# Designing a minibinder against a cupin barrel protein

The target was a bacterial Cupin 2 conserved barrel domain-containing protein.

Target sequence: MAKMKYSKYFLHELPEEQRKKGFGRMPSMVAYTDNDIIEGSKYFSVMLMGEEATKGPGHGPHIHQDPELLVALGTDPSNPRDLGADMEMCMGPEMESHIITESTMIWVPAKFVHAPFRILKVRRPFLFIQCQYAPKLTETALKKLVSEELRDKMIFINADGKQKE

Starting binder sequence: MLREALEVLRRYGLLTPETEAALREVNRQARKLKTEDELEDFEVAMVYFHAPFMELAEANGISQGEANRAFDEAMRGYQERINRVFP

Backbone model:
Amino acid sequence: MAKMKYSKYFLHELPEEQRKKGFGRMPSMVAYTDNDIIEGSKYFSVMLMGEEATKGPGHGPHIHQDPELLVALGTDPSNPRDLGADMEMCMGPEMESHIITESTMIWVPAKFVHAPFRILKVRRPFLFIQCQYAPKLTETALKKLVSEELRDKMIFINADGKQKE
Amino acid sequence: MLREALEVLRRYGLLTPETEAALREVNRQARKLKTEDELEDFEVAMVYFHAPFMELAEANGISQGEANRAFDEAMRGYQERINRVFP
Repeated sequence: MAKMKYSKYFLHELPEEQRKKGFGRMPSMVAYTDNDIIEGSKYFSVMLMGEEATKGPGHGPHIHQDPELLVALGTDPSNPRDLGADMEMCMGPEMESHIITESTMIWVPAKFVHAPFRILKVRRPFLFIQCQYAPKLTETALKKLVSEELRDKMIFINADGKQKE
Repeated sequence: MLREALEVLRRYGLLTPETEAALREVNRQARKLKTEDELEDFEVAMVYFHAPFMELAEANGISQGEANRAFDEAMRGYQERINRVFP
């Protein structure tokens, strides 16, 4: 049979690991890649955020080793500028709260602390896209930036960025 | 570690009382590294250094790319210590 020469550049399915993982209460991963999946790609994920996302405890303060571009996109074809949701992202060690209700891109510099991050209301499912300028996800949780009482109520993730051999 | 980091800050024009004080706290925490709890204390100190460092770099017209390189250069010795303590 003739081989499709460039099929290796196309991901028509979620990688097996992502199909089996529910990222906590967000099982609607739409697309995923990193350097272990397609050599040369950066960490990139797309999640569909529905009403169930409002029921989670929120993502606690953290940093990444490389810059991150976050994108929240509305899905209303007649008004794609409307996010259809209320999303909170806190920025910096001051935890400056930003309530986002429109389609928005967020730049997170390397090593810049951000979160808590929460989905407060969802009127229409929206897309949340995460791209780190790194071959694999890195994340360092900073639990000591919130009170002990809040630590048990938030999600904290550590990811070391190690690639498969 | 500290002397080299101060030299990097001085070279880039990013040495002020605020950035120096924050860097000295980073250095203090780095010297105490033994466990993962102390590693988190160090990382918190680094967050409080990184914020004013990047703010000053921007105010001085230093591009984010150059500021990132300067930060990494300043932190090189501390990263090496982390790697030795947590291989």

All structures and effects on binding described here were computed by a prediction model, not measured in a laboratory.

## Helix 3 and the target's Lys144

Trial 1 made the binder substitution Asp37→Leu, and the result was a large predicted loss. In the starting design, Asp37 on helix 3 formed a salt bridge with the target's Lys144 and also hydrogen-bonded to it through its own backbone. With leucine, the binder could not be placed reliably, so there were no new contacts to read. Leucine has no charge to pair with a lysine, which was a plausible cause. The starting design remained the template, meaning the best design so far, on which each trial was built.

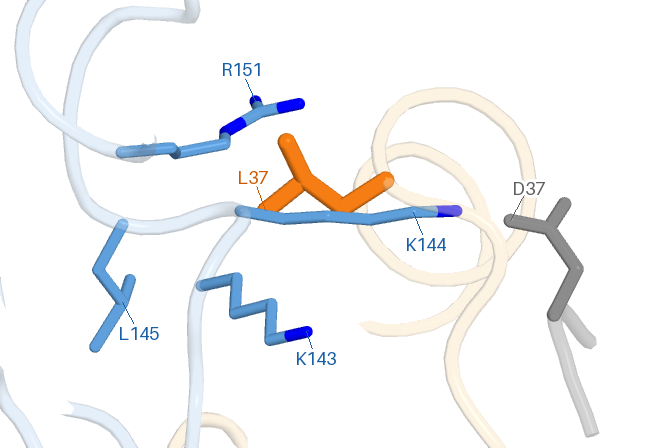
Asp37→Leu laid onto the template's pose, with the old side chain gray, the new one orange, and target residues Lys143, Lys144, Leu145 and Arg151 blue. The close-ups each come from a single predicted structure, whose polar contacts are dashed; a bond that most other predictions lack is treated as absent in the text.

In trial 2, a binder carrying Glu40→Tyr was predicted to bind more weakly. Glu40, a turn further along helix 3, had rested against the target's Leu142, Lys143 and Lys144 and hydrogen-bonded to the backbone of those lysines. Tyrosine touched target Ala141, Lys143 and Lys144 but made no such bonds. New contacts from binder Val44 to target Lys144 and from binder Val47 to target Leu142 apparently could not compensate, and Glu40 stayed.

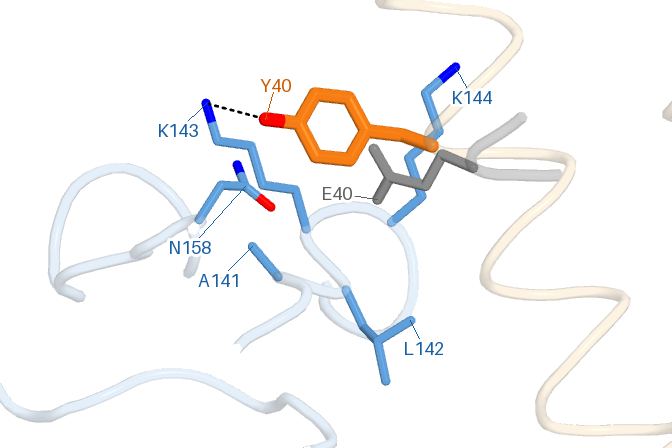
Glu40→Tyr beside target residues Ala141, Leu142, Lys143 and Lys144.

## Around the target's Trp107, Lys111 and Pro93

Trial 3, Gln64→Phe on binder helix 4, gave a large predicted loss. The glutamine had hydrogen-bonded to Trp107, on a strand of the target, whereas phenylalanine only grazed that residue. The binder's His50 also lost its contact with target Lys111. Pairing aromatic rings can look attractive, but this tryptophan seemed better served by a polar partner for its ring NH.

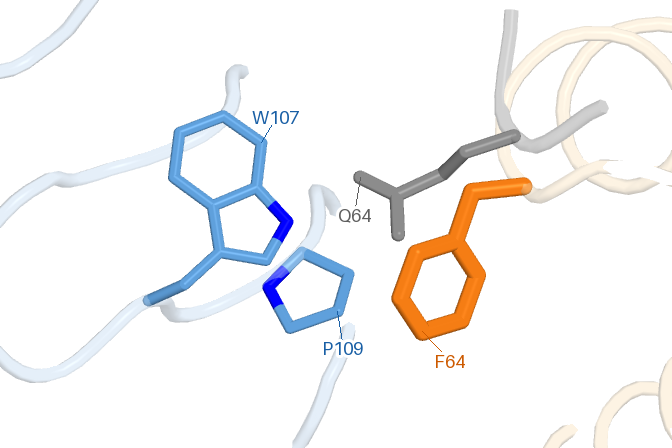
Gln64→Phe with the target's Trp107 and Pro109.

Trial 4 combined Asp41→Glu, Val47→Trp, Ala51→Glu and Gln64→Leu, and this binder was predicted to bind far more weakly. In the template, Asp41 paired with target Lys144, Val47 lay against target Pro93 and Val113, Ala51 touched that same proline, and Gln64 bonded to target Trp107. The variant had no dependable position on the target. Added bulk or charge at a nonpolar patch could have been responsible, as could the missing polar group at position 64, but no single substitution could be blamed. None was kept.

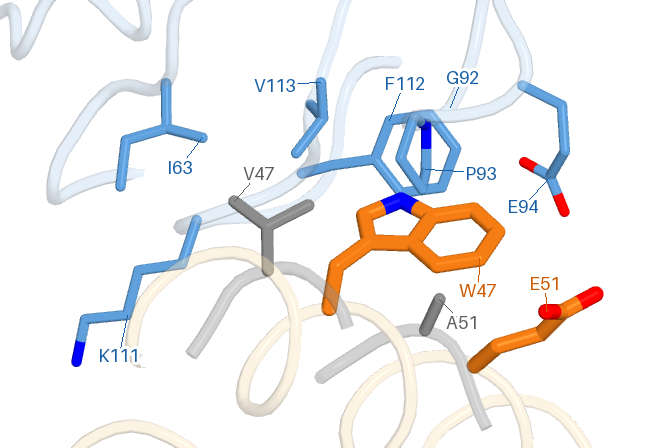
Val47→Trp and Ala51→Glu among target residues including Ile63, Pro93, Glu94 and Val113.

A predicted loss followed His50→Arg in trial 5. On binder helix 3, the histidine had hydrogen-bonded to the backbone of target Ala110 while nestling against Lys111 and Phe112 in the same loop. Arginine retained only the contact with Phe112. The compact ring probably fitted this loop better than a long, flexible side chain that also brought positive charge near a lysine.

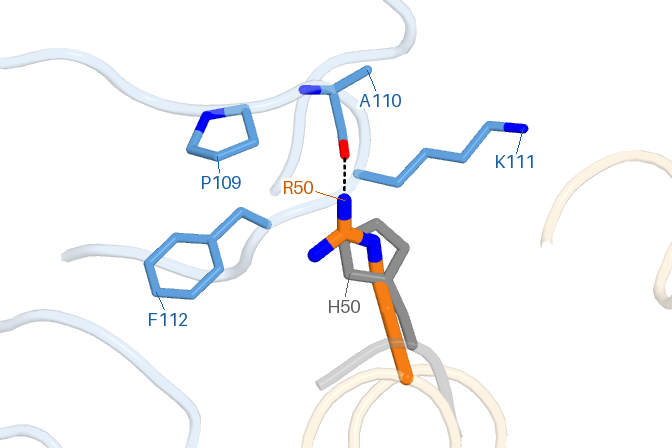
His50→Arg next to the target's Pro109, Ala110, Lys111 and Phe112.

Trial 6 introduced Asp72→Leu on binder helix 4 and produced a large predicted loss. The aspartate had made a salt bridge with the target's Lys111, which leucine scarcely reached. As at position 37, a nonpolar side chain appeared to be a poor exchange for an acid facing a lysine. The template was still the starting design.

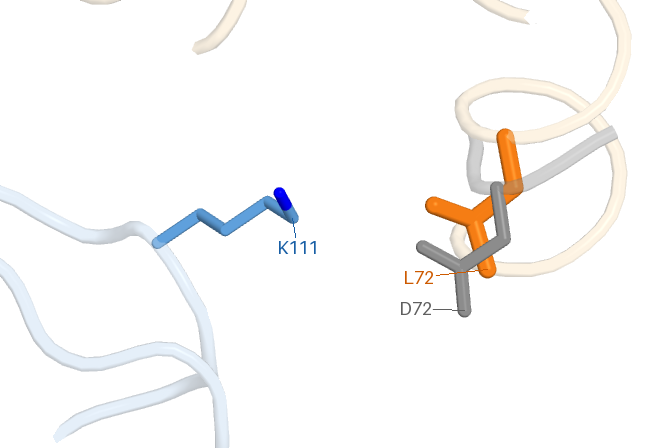
Asp72→Leu with the target's Lys111.

With Gln64→Glu in trial 7, the binder was predicted to bind more tightly. Glutamate preserved the hydrogen bond to target Trp107 and added close contact with that ring and with target Pro109. Elsewhere, the target's Leu142 exchanged its contact with binder Glu40 for one with Val47. Glutamate has the same reach as glutamine, and its carboxylate is a stronger hydrogen-bond acceptor, which may explain the improvement. This variant became the template.

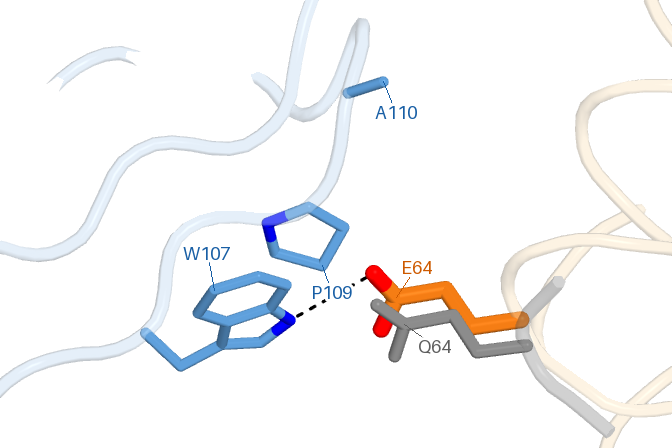
Gln64→Glu alongside target residues Trp107, Pro109 and Ala110.

Trial 8 brought together Leu33→Ile, Glu43→Leu, Tyr48→Arg and Glu64→Phe, for a predicted loss. Binder position 33, in a loop, had no lasting contact with the target in either form. Leu43 settled against target Leu142, which glutamate had only brushed, and binder Glu40 regained its contact there. Arg48 still touched target Pro93 but gave up target Leu145. Phe64 lay against target Trp107 and Pro109 without the hydrogen bond. That missing bond echoed trial 3, although the combination did not isolate it, and the whole set was dropped.

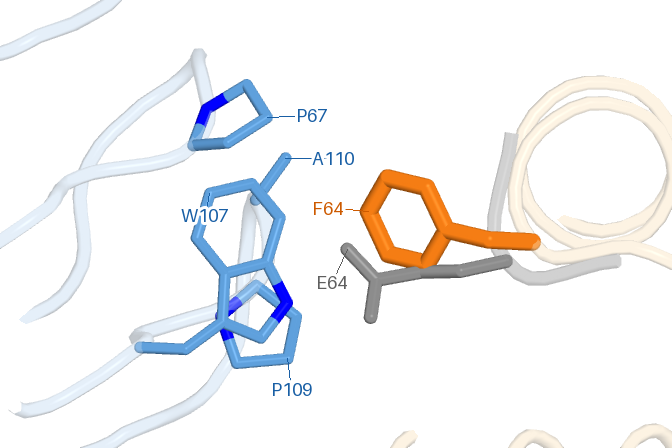
Glu64→Phe with the target's Pro67, Trp107, Pro109 and Ala110.

In trial 9, Glu64→Asp led to a large predicted loss. Aspartate carries the same charge but is shorter by a methylene group. It lost the hydrogen bond to target Trp107 and made only marginal contact with that residue and target Pro109. Negative charge alone thus seemed insufficient at binder position 64: the acceptor also had to reach the tryptophan.

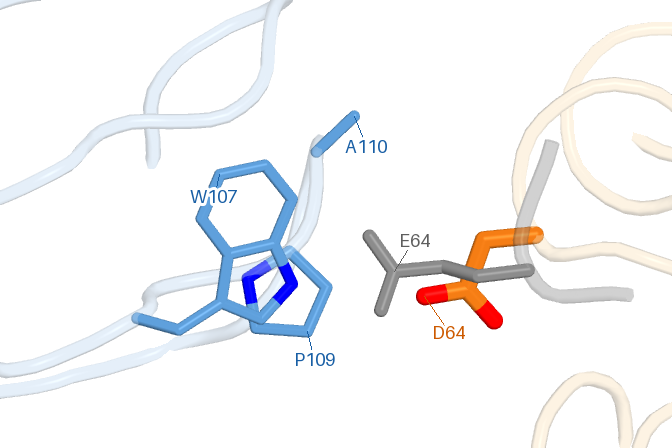
Glu64→Asp near target residues Trp107, Pro109 and Ala110.

The binder of trial 10, with Ala51→Tyr on helix 3, was predicted to bind more weakly. Alanine had simply rested on the target's Pro93. Tyrosine kept that contact and also touched and hydrogen-bonded to target Glu94, while binder Glu40 lost its packing against target Lys143. The local contacts did not explain the result, though the larger ring may have shifted how the helix sat. Ala51 was retained.

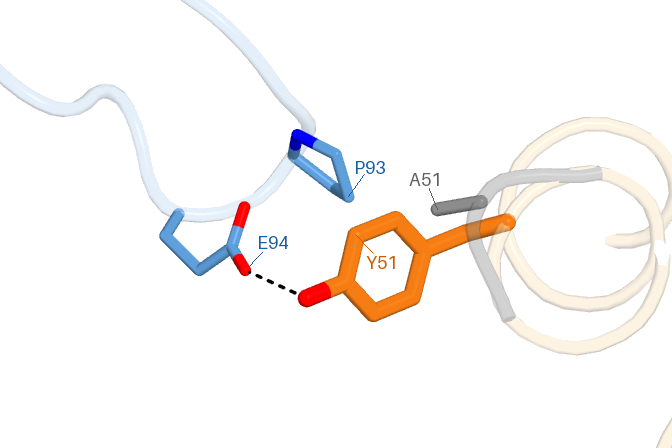
Ala51→Tyr with the target's Pro93 and Glu94.

Trial 11 made Asn68→Asp on binder helix 4 and yielded a predicted gain. Asparagine had hardly engaged the target's Ala110 and Lys111, whereas aspartate formed a salt bridge with that lysine. Because these side chains are almost the same size, the added charge was the likely cause, joining binder Asp72 a helical turn away in facing Lys111. The template now carried Glu64 and Asp68.

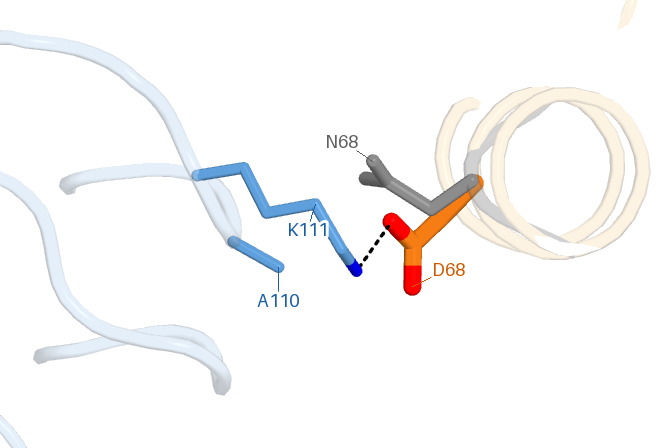
Asn68→Asp beside target residues Ala110 and Lys111.

## Helix 1, outside the contact surface

Trial 12, Arg10→Glu on binder helix 1, left predicted binding essentially unchanged. Neither side chain made a persistent contact with the target, which probably explains why even a charge reversal mattered so little. The substitution was not carried forward.

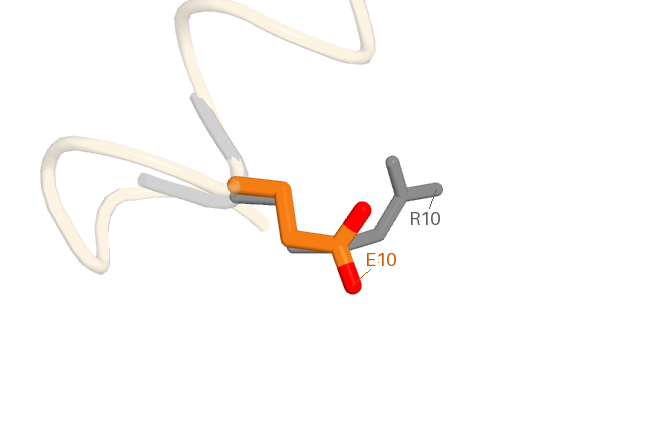
Arg10→Glu, with no target residue close enough to be drawn.

## Helix 3 against the target's Leu142, Glu94 and Pro93

Trial 13 combined Glu43→Leu, Glu55→Arg, Ala59→Glu and Ile82→Val, and the binder was predicted to bind more tightly. On helix 3, Glu43 had leaned on target Thr140, and leucine instead met target Leu142 in a nonpolar contact. Binder Glu55 had sat close to the like-charged target Glu94, and arginine turned that likely repulsion into a salt bridge. Binder positions 59 and 82 had no stable contact with the target before or after. The changes at 43 and 55 were the plausible contributors, but the gain belonged to the group, and all four entered the template.

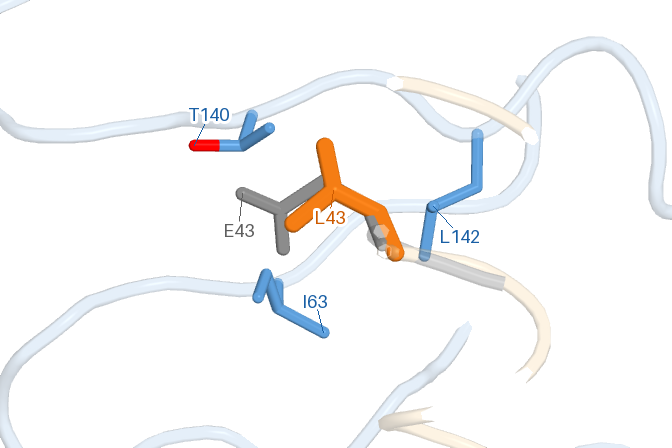
Glu43→Leu with target residues Ile63, Thr140 and Leu142.

In trial 14, Tyr48→Lys made no appreciable difference to predicted binding. The binder's tyrosine had spanned target Pro93 and Leu145, while lysine touched only the proline. Its aliphatic stem may have stood in for the ring there, and the contact with Leu145 seemed dispensable at this position. The template kept Tyr48.

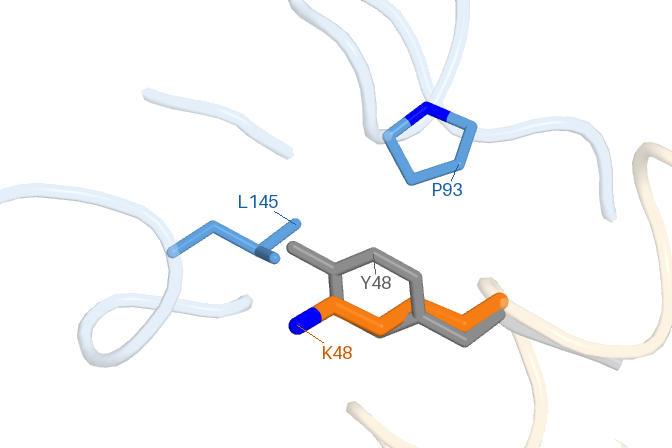
Tyr48→Lys near the target's Pro93 and Leu145.

## The acids facing the target's Lys144, Trp107 and Lys111

A large predicted loss followed the combination of Asp37→Asn, Glu64→Ala, Asp68→Glu and Asp72→Asn in trial 15. Binder Asn37 still hydrogen-bonded to target Lys144 but could not form the salt bridge, and Ala64 no longer held any regular contact with the target. Binder Glu68, though still acidic, lost its pairing with target Lys111 and merely skimmed target Pro67 and Ala110. Binder Asn72 made only glancing contact with Lys111, and Glu40 stopped packing against target Lys143. Several polar anchors disappeared together, so their separate costs could not be told apart. The template was unchanged.

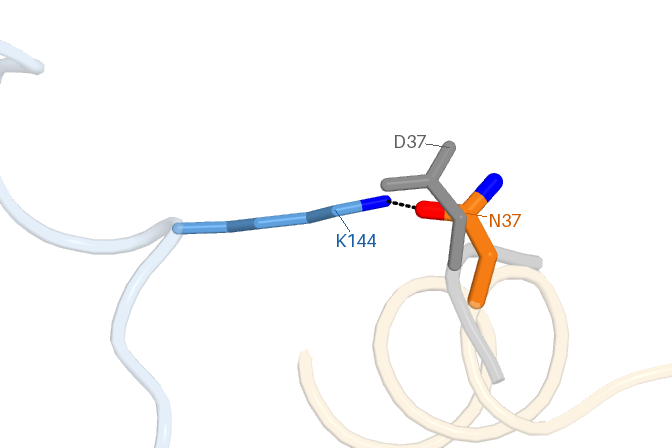
Asp37→Asn with the target's Lys144.

With Asp37→Trp alone in trial 16, the binder was predicted to bind far more weakly. The salt bridge and backbone hydrogen bond to target Lys144 vanished, and the indole hardly met that residue. Together with the leucine of trial 1, this suggested that nonpolar surface, whether aliphatic or aromatic, could not replace the carboxylate.

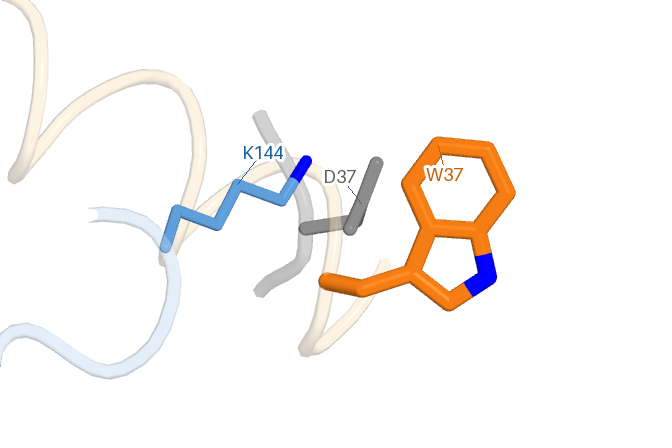
Asp37→Trp beside target residue Lys144.

## The target's Leu142 and Leu145

Trial 17 made Leu43→Ala, which brought a predicted loss. The binder's leucine had fitted against target Leu142, and the methyl group of alanine fell almost out of reach. The salt bridge from binder Arg55 to target Glu94 was lost as well. Leucine therefore appeared to earn its place over alanine, through direct packing and perhaps by steadying the position of helix 3, and it stayed.

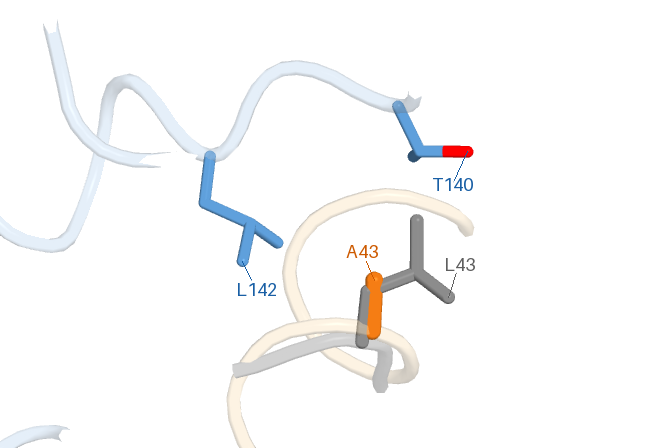
Leu43→Ala with the target's Thr140 and Leu142.

Predicted binding held about level after Tyr48→Arg in trial 18. Like lysine at this binder position, arginine maintained contact with target Pro93 and let go of target Leu145, again suggesting that a long side chain could serve in place of the ring. This also made Arg48 a less likely cause of the loss in trial 8, although the template had changed since then. Tyr48 remained.

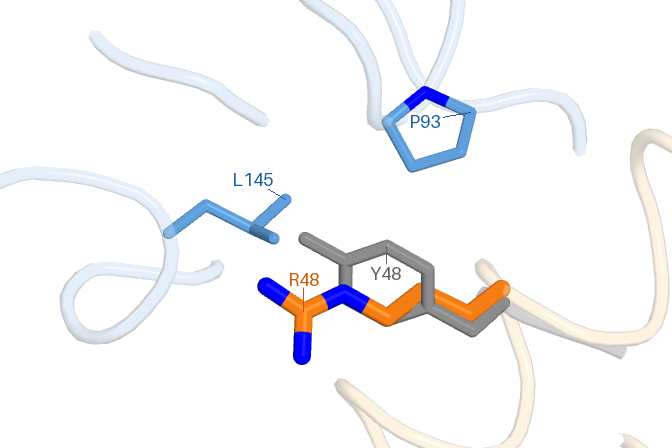
Tyr48→Arg alongside target residues Pro93 and Leu145.

## The whole interface

The best design overall was the template established in trial 13, which was predicted to bind far more tightly than the starting binder and had a confidently modelled interface. It carried Glu43→Leu, Glu55→Arg, Ala59→Glu, Gln64→Glu, Asn68→Asp and Ile82→Val.

Final binder sequence: MLREALEVLRRYGLLTPETEAALREVNRQARKLKTEDELEDFLVAMVYFHAPFMRLAEENGISEGEADRAFDEAMRGYQERVNRVFP

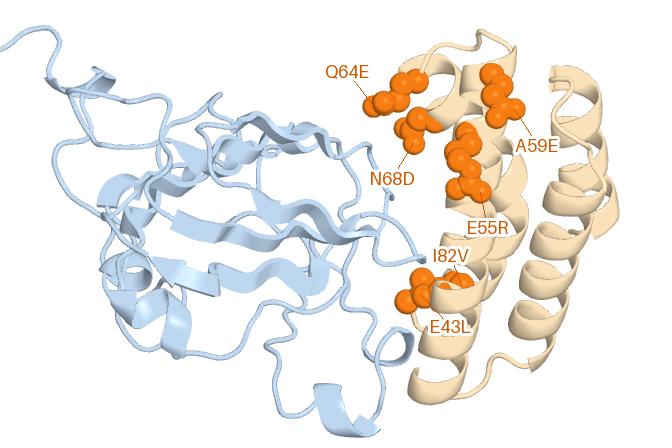
The final complex, with the target pale blue, the binder pale orange and the side chains that differ from the start as orange spheres.

The predictions favored a binder whose helices 3 and 4 presented acids to the target's lysines: Asp37 and Asp41 toward Lys144, and Asp68 and Asp72 toward Lys111. They also favored well-placed hydrogen bonds, from binder Glu40 to the backbone of target Lys143 and Lys144, from binder His50 to the backbone of target Ala110, and from a glutamate at position 64, long enough to reach target Trp107.

Between these polar anchors, the preferred design made nonpolar contacts, with binder Leu43 on target Leu142, Val44 on target Leu145, Val47 on target Val113, a small Ala51 on target Pro93 and Phe71 along target Lys111. Binder Arg55 complemented target Glu94, though it was never tested alone. Position 48 accepted tyrosine, lysine or arginine about equally.

The predictions argued against nonpolar replacements for the binder's acids at 37 and 72, shortened side chains at 43 and 64, aromatic rings at 40, 51 and 64, and arginine at 50. What they favored was a side chain with both the chemistry and the length to meet its partner on the target.